# Side-chain swaps in a minibinder for thiamine diphosphokinase

The target is thiamine diphosphokinase from Lapidilactobacillus.

Target sequence: MRQRVVNLCLGGPVDRLPIEEMNHRHDEIWLGVDHGNIVLLDHQIVPAIAVGDYDSLSPVDRRRVESTVADIRYAQAEKDFTDSQWAVETAFRDLNATQVNVYGATGGRLDHELVNLFMMTDPHMHAWIRQVRIIDQQNQIDFYEAGSYELPFQPDFSYLAFVNLTTVKNLNLWQLKYPLSDFSAPYPVSWSSNEFIPGQSAHFSFEQGIIAVIYSRDAIEE

Starting binder: GREEALRLMEKYYRKYLRASRKYPRAYMKAGGKMPPEVARLQEEAYAYWNLFLPQLLYYVAHS

In silico complex, binder last:
Amino acid sequence: MRQRVVNLCLGGPVDRLPIEEMNHRHDEIWLGVDHGNIVLLDHQIVPAIAVGDYDSLSPVDRRRVESTVADIRYAQAEKDFTDSQWAVETAFRDLNATQVNVYGATGGRLDHELVNLFMMTDPHMHAWIRQVRIIDQQNQIDFYEAGSYELPFQPDFSYLAFVNLTTVKNLNLWQLKYPLSDFSAPYPVSWSSNEFIPGQSAHFSFEQGIIAVIYSRDAIEE
Amino acid sequence: GREEALRLMEKYYRKYLRASRKYPRAYMKAGGKMPPEVARLQEEAYAYWNLFLPQLLYYVAHS
């Protein structure tokens, strides 16, 4: 089956966005969420679908979105899903995505960031755990269900972290700088600041839980 | 109310993060064992997590 990538731009702070990377994906399909729509339009990316309530947008910005984006969807006041979950579901169900990249999910308001980071632990998101990636200027986050995995070497990232978002059982890490054997915990623990062995894949396995694997780099000073 | 839940959510999340960052290094230094000082770090992080999570869930439910 051919891969179909859909990219989301949420409303997180613009200075955390990897704008150059996003521009390289200008030919891919985009969804904007609230202020994320304005960010996309400012960079000559017209989202295929805009979602949100748009309450935080100025009247001018709201009209810009409404006059430019062909498919505009308005959040209902009392729904079970966050706008982020709704946008992800829309990408998979309505646009037949096989991979969803989420930009603008980190930084800014802590409440938004926490909801986005734990999004894949919600049962409504269960079917897409392996198909959602969160990306910002310093980080790439992939999500894993119980299993055994090989992570190809990533020269562009200095650090690798493993964070159980739920209870975890029998977490093992090997073929990386800091191995771990048979770790279990009933709450999230961050095994951060690990590193690939240069040129080698890393491996991990676990019997229960949902794990976020976070690739990260230091901020670029220019 | 919702504003209090947000405040407590942020408070306990920060305390959880501080405790949680110390635990992995202590665990590794102990050779993957749970001596009293490692156990206390785990218990501290877990306690703050249990204070944090209900506030997050309340906040989301009342948004």
């Amino acid at each position: 089956m051919r891969q179909r990538v859909v990219n989301l731009c949420l409303g997180g702070p613009v200075d955390r966005l990897p704008i150059e990377e996003m521009n390289h994906r200008h030919d891919e399909i985009w969804l904007g969420v609230d202020h994320g729509n304005i960010v996309l339009l400012d960079h000559q990316i017209v989202p295929a679908i805009a979602v949100g309530d748009y309450d935080s947008l100025s009247p001018v910005d709201r009209r810009r979105v409404e006059s430019t984006v062909a498919d505009i969807r308005y959040a209902q006041a009392e729904k079970d899903f966050t706008d982020s979950q709704w946008a992800v579901e829309t990408a998979f169900r309505d646009l037949n995505a096989t991979q969803v990249n989420v930009y603008g999910a980190t930084g800014g308001r802590l409440d938004h960031e926490l909801v986005n980071l734990f999004m894949m632990t919600d049962p409504h998101m269960h079917a897409w755990i392996r198909q959602v990636r969160i990306i910002d200027q310093q980080n790439q986050i992939d999500f894993y269900e119980a299993g055994s995995y090989e992570l190809p070497f990533q020269p562009d990232f200095s650090y690798l972290a493993f964070v159980n978002l739920t209870t975890v059982k029998n977490l093992n890490l090997w073929q990386l700088k800091y191995p771990l054997s048979d770790f279990s915990a009933p709450y999230p623990v961050s095994w951060s600041s690990n590193e690939f062995i240069p040129g080698q894949s890393a491996h991990f396995s676990f019997e229960q839980g949902i794990i976020a694997v976070i690739y990260s780099r230091d901020a670029i000073e220019e | 109310g919702r504003e209090e839940a947000l405040r407590l959510m942020e408070k306990y999340y920060r305390k959880y993060l501080r405790a949680s960052r110390k635990y992995p290094r202590a665990y590794m230094k102990a050779g993957g064992k749970m001596p009293p000082e490692v156990a206390r770090l785990q218990e501290e992080a877990y306690a703050y997590w249990n204070l944090f999570l209900p506030q997050l869930l309340y906040y989301v439910a009342h948004s």

Every structure and outcome here comes from computation rather than measurement.

## A45L

Is A45L predicted to strengthen or weaken binding? Neither: it about matches the starting binder, which remains the template, meaning the best design so far. In the binder's second helix, Leu45 rests on the target's Tyr187 as alanine did. Binder Gln42 gains a hydrogen bond to that tyrosine while binder Tyr16 loses contact with it, so the changes may cancel.

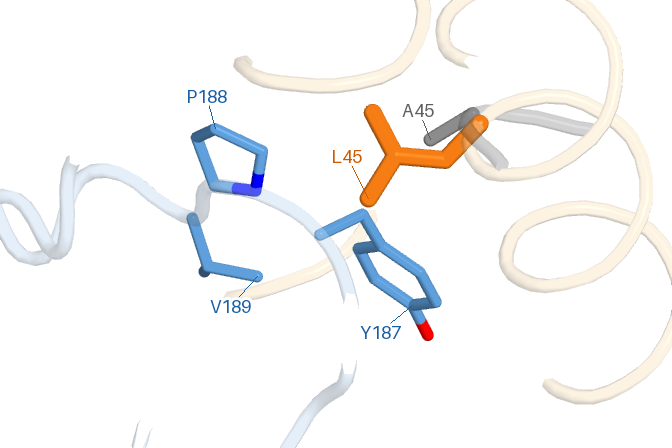
A45L, with the old side chain gray, the new one orange, and target Tyr187, Pro188 and Val189 blue. The close-ups each come from a single predicted structure, whose polar contacts are dashed; only those that persist from model to model count as bonds in the text.

## Y46W

What does Y46W do to predicted binding? Nothing notable, so the template stands. Both tyrosine and tryptophan at this second-helix position lie against target Pro186 and Tyr187, suggesting that either aromatic face will serve.

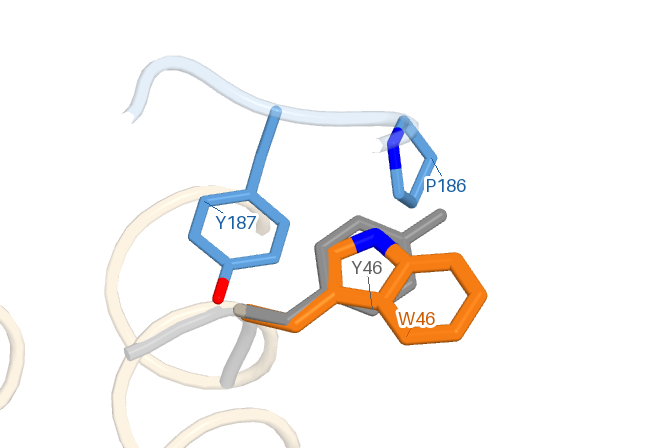
Y46W beside target Pro186 and Tyr187.

## P24H

Up, down or flat: where does P24H send predicted binding? Down. Pro24, in the binder's first helix, sits against target Trp191, whereas the histidine mutant cannot be placed reliably on the target. A larger, more polar ring may fit poorly here.

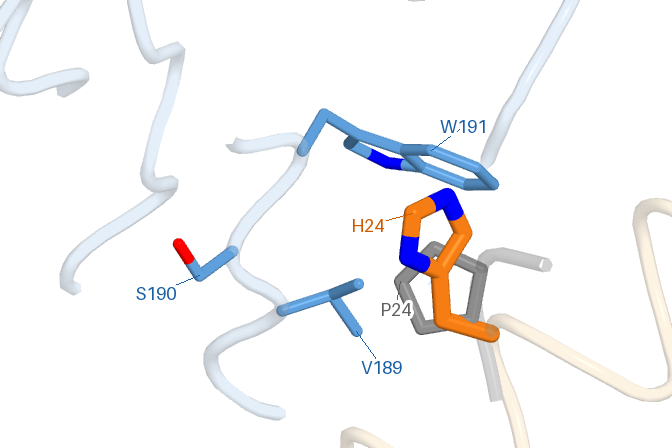
P24H near target Val189, Ser190 and Trp191.

## A45F

Is A45F expected to tighten or loosen binding? To loosen it. The binder's small Ala45 touches target Tyr187, but with phenylalanine the model finds no convincing arrangement of the complex. Since leucine is tolerated, the trouble may be the ring's rigid bulk.

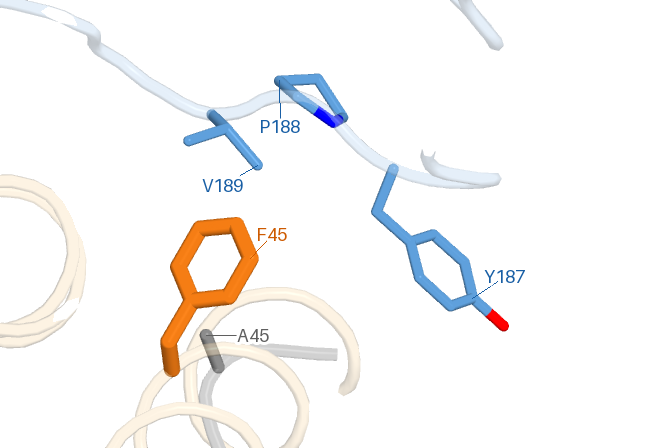
A45F with target Tyr187, Pro188 and Val189.

## Q42F

What happens to modelled binding with Q42F? It strengthens greatly, and this mutant becomes the template. Gln42, in the binder's second helix, contacts only target Tyr187. Phenylalanine keeps that contact, adds target Pro186 and makes a backbone hydrogen bond with Tyr187. Aromatic faces pack well against proline and tyrosine rings, which plausibly explains the gain.

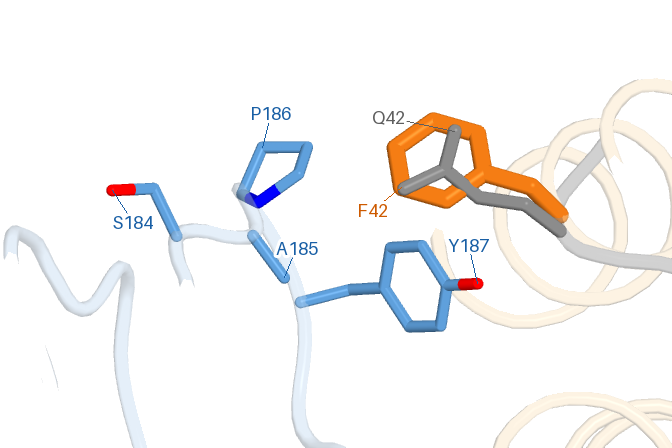
Q42F alongside target Ala185, Pro186 and Tyr187.

## S20Q and Q55N

Do S20Q and Q55N move predicted binding up or down, or leave it flat? Flat, and neither is kept. In the binder's first helix, Ser20 only grazes target Pro188 and Val189, while glutamine settles against Val189 without evident benefit. Binder position 55, in the second helix, makes no lasting target contact with either side chain.

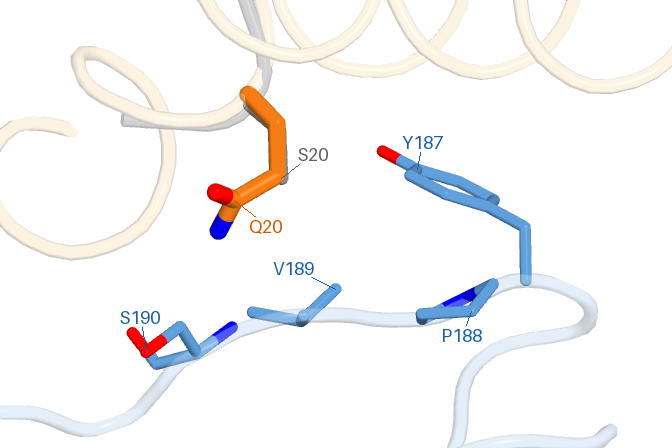
S20Q near target Pro188, Val189 and Ser190.

## A45G

Is A45G predicted to strengthen or weaken binding? To strengthen it, so Gly45 joins the template. Removing alanine's methyl group leaves only a glancing touch on target Tyr187, so added contact is not the explanation. Perhaps space is tight: leucine can adapt, phenylalanine cannot, and glycine lets the helix sit more comfortably.

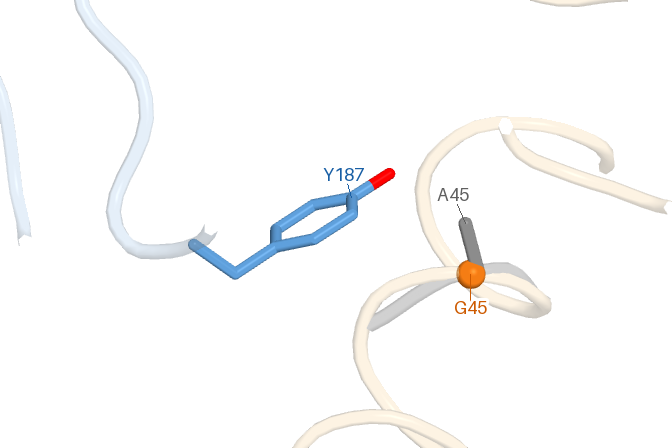
A45G next to target Tyr187.

## Y23F

What does Y23F do to computed binding? It strengthens it, and the swap is kept. Tyr23, in the binder's first helix, meets target Phe183 and Val189. Without the hydroxyl, the ring also reaches target Trp191, and binder Phe42 gains contact with Phe183. This greasy patch seems to prefer a wholly nonpolar ring.

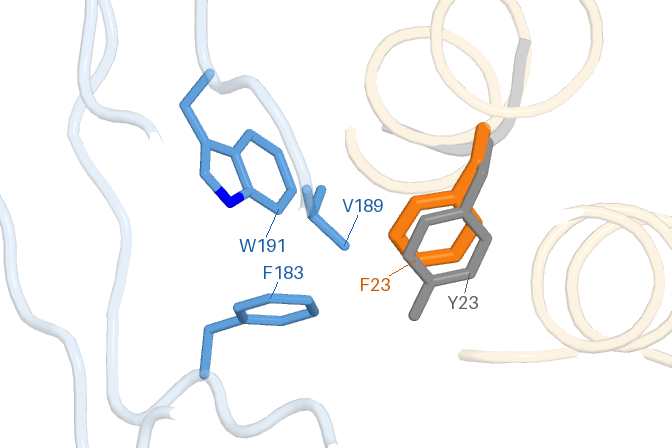
Y23F among target Phe183, Val189 and Trp191.

## L6E

Up, down or flat: what is the prediction for L6E? Flat, so leucine stays. In this template, Leu6 of the first helix has no steady hold on the target. Glutamate brings a negative charge near target Asp111, but any repulsion appears to cost little, perhaps because water screens it.

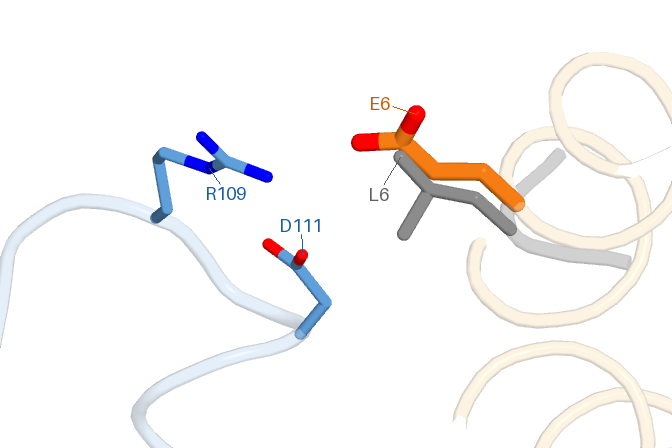
L6E near target Arg109 and Asp111.

## M9Q and F42W

Are M9Q and F42W together expected to strengthen or weaken binding? To weaken it. Met9, in the binder's first helix, leans on target Asp111, while glutamine only brushes Asp111 and Leu114. Binder Trp42 retains phenylalanine's contacts with target Phe183, Ala185, Pro186 and Tyr187. The lost methionine packing, the bulkier ring or both could be responsible.

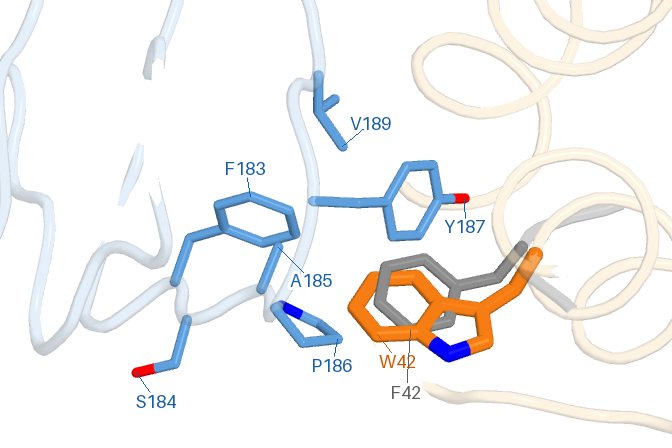
F42W with target Phe183, Ala185, Pro186 and Tyr187.

## F42I

What does F42I do to predicted binding? It weakens it sharply. Binder Ile42 keeps the packing and backbone hydrogen bond with target Tyr187 but loses Phe183, Ala185 and Pro186. Being hydrophobic is apparently not enough, as a short, branched side chain cannot span the surface that the ring covers.

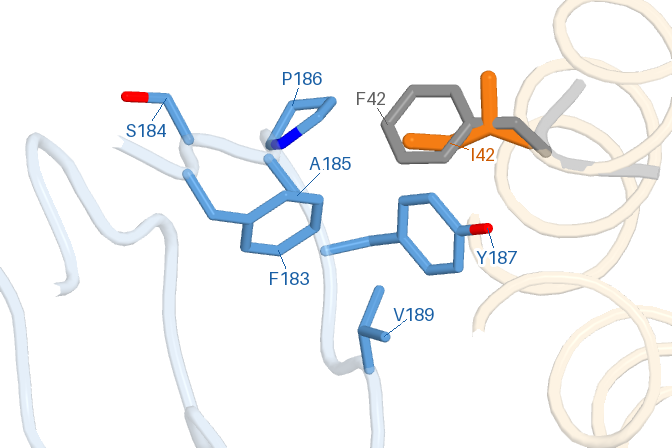
F42I with target Phe183, Ala185, Pro186 and Tyr187.

## Y13V

Is modelled binding up, down or flat with Y13V? Far down. Tyr13, in the binder's first helix, lies across Leu110 and Leu114 on a target helix. The valine mutant has no dependable bound structure, so its contacts are unknown, but valine is probably too short to bridge those leucines.

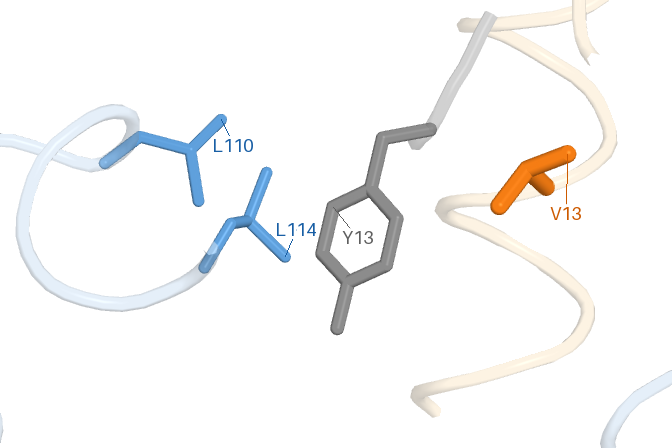
Y13V laid onto the earlier design's pose, beside target Leu110 and Leu114.

## P24L

Is P24L predicted to tighten or loosen binding? To loosen it. Leucine touches target Trp191 just as the binder's proline does, so the contacts leave the drop unexplained. Taken with histidine, it hints that larger side chains fit awkwardly here.

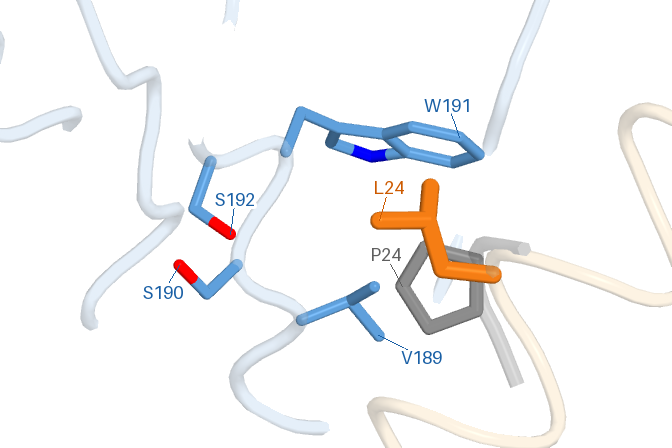
P24L near target Val189, Ser190 and Trp191.

## P24V and L56F

What do P24V and L56F do to computed binding? They strengthen it, and both enter the template. Binder Val24 preserves the contact with target Trp191. In the second helix, binder Leu56 hardly reaches target Leu114, whereas phenylalanine presses against both Leu114 and Val115. That extra nonpolar packing is a plausible cause, but neither swap is tested alone.

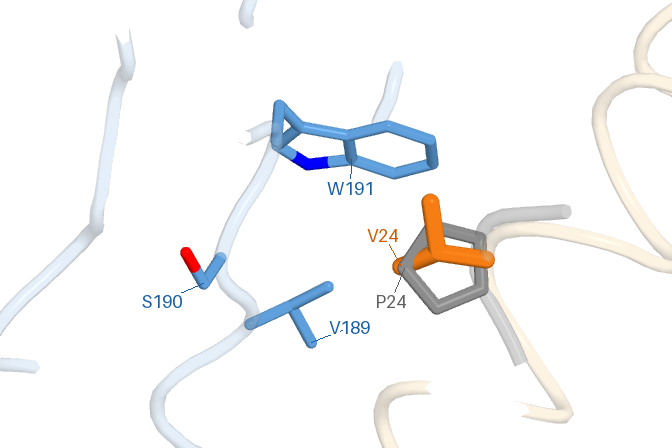
P24V near target Val189, Ser190 and Trp191.

## G45I

Up, down or flat: how does G45I affect predicted binding? Down, by a wide margin. Glycine's light touch on target Tyr187 gives way to equally faint contact with Pro188 and Val189. Binder Ser20 gains a hydrogen bond to the backbone of target Ser190, but binder Tyr16 loses target Tyr187 and binder Phe42 loses target Pro186. Isoleucine branches closer to the backbone than leucine does, and may wedge these surfaces apart.

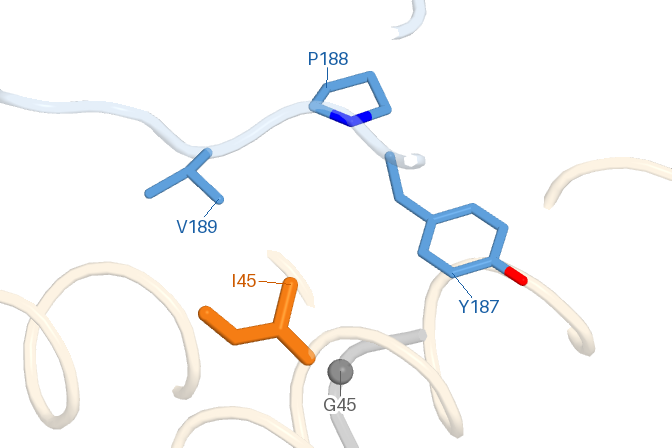
G45I with target Tyr187, Pro188 and Val189.

## Y46I

Is Y46I expected to strengthen or weaken binding? To weaken it. Binder position 46 still meets target Pro186 and Tyr187, so no lost partner accounts for the result. Because tryptophan is tolerated, a broad aromatic face may be what matters.

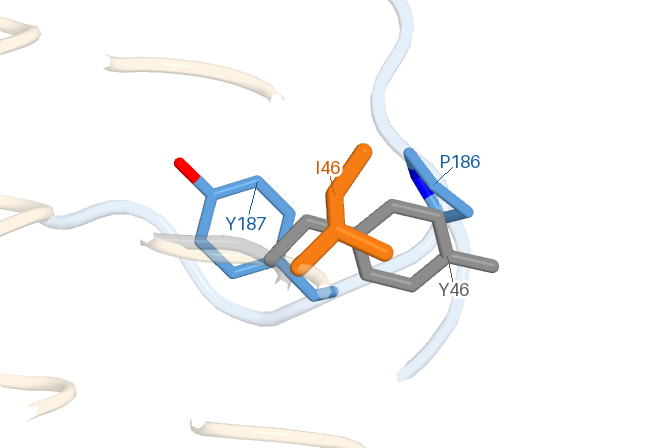
Y46I beside target Pro186 and Tyr187.

## Y13F and Y59V

What do Y13F and Y59V do to modelled binding? It holds steady, and the template is unchanged. Binder Phe13 covers target Leu110 and Leu114 as tyrosine does. In the second helix, binder Val59 still touches target Asp111 but lacks tyrosine's hydrogen bonds to Arg109 and Asp111. Other changes may compensate: binder Arg2 forms a salt bridge with Asp111, and binder Met9 reaches Leu110.

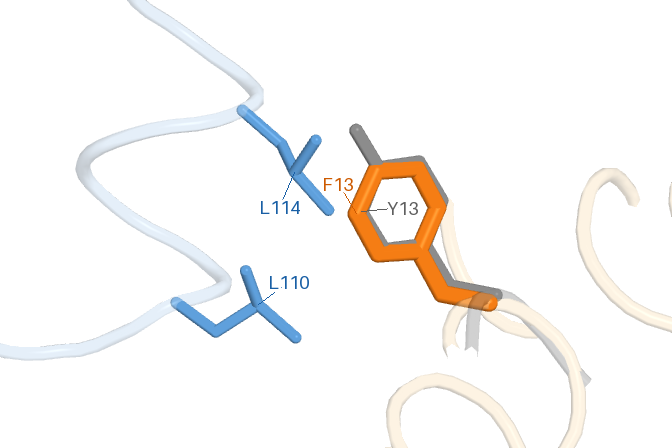
Y13F beside target Leu110 and Leu114.

## M28G and F42W

Is predicted binding up, down or flat with M28G and F42W? Down. Met28, in the binder's first helix, rests on target Trp191, and glycine gives up that contact. Binder Trp42 again keeps phenylalanine's partners. Losing the methionine may hurt, but tryptophan appears only in paired swaps, both unfavorable, so it may be at fault too.

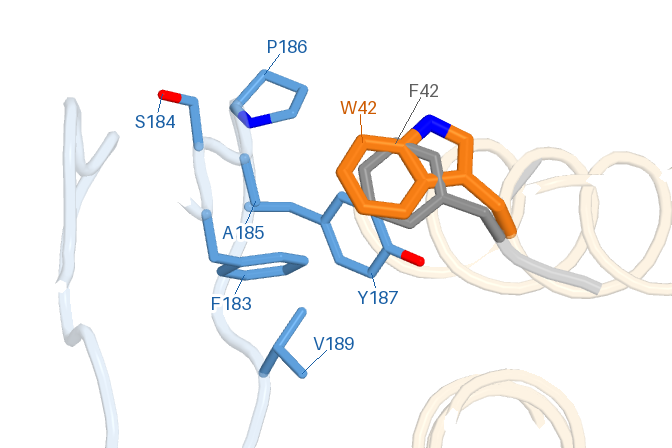
F42W alongside target Phe183, Ala185, Pro186 and Tyr187.

## Y23F, P24V, Q42F, A45G and L56F together

The best design carries these five swaps and is predicted to bind far better than the starting binder, with a confidently modelled interface.

Final binder: GREEALRLMEKYYRKYLRASRKFVRAYMKAGGKMPPEVARLFEEGYAYWNLFLPQFLYYVAHS

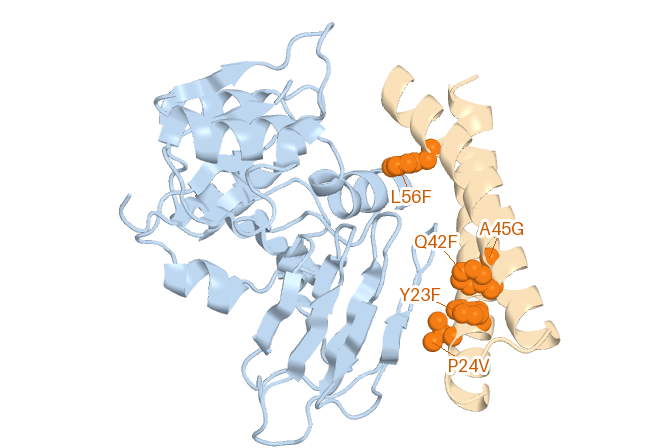
The whole final complex, with the target pale blue, the binder pale orange and side chains that differ from the start as orange spheres.

## What this target wants

The predictions favor aromatic rings along the target's stretch from Phe183 to Trp191. Phenylalanine at binder position 42 has the strongest support, covering target Phe183, Ala185, Pro186 and Tyr187. Binder position 23 prefers phenylalanine to tyrosine, and position 46 takes tyrosine or tryptophan. The binder's Tyr16, Tyr27 and Trp49 also line this stretch, though none is varied. Between the rings, compact residues fare best: glycine at binder position 45, and proline or valine at 24, which joins binder Met28 against target Trp191.

At the target's helical patch of Leu110, Leu114 and Val115, the models favor tyrosine or phenylalanine at binder position 13 and probably phenylalanine at 56. The hydrogen bonds from binder Tyr59 appear replaceable.

The predictions argue against trading the binder's rings at 13, 42 or 46 for short, branched side chains, placing phenylalanine or isoleucine at 45, and putting histidine or leucine at 24. Tryptophan at 42 and removal of the methionines at 9 and 28 also call for caution, although their separate effects remain unresolved.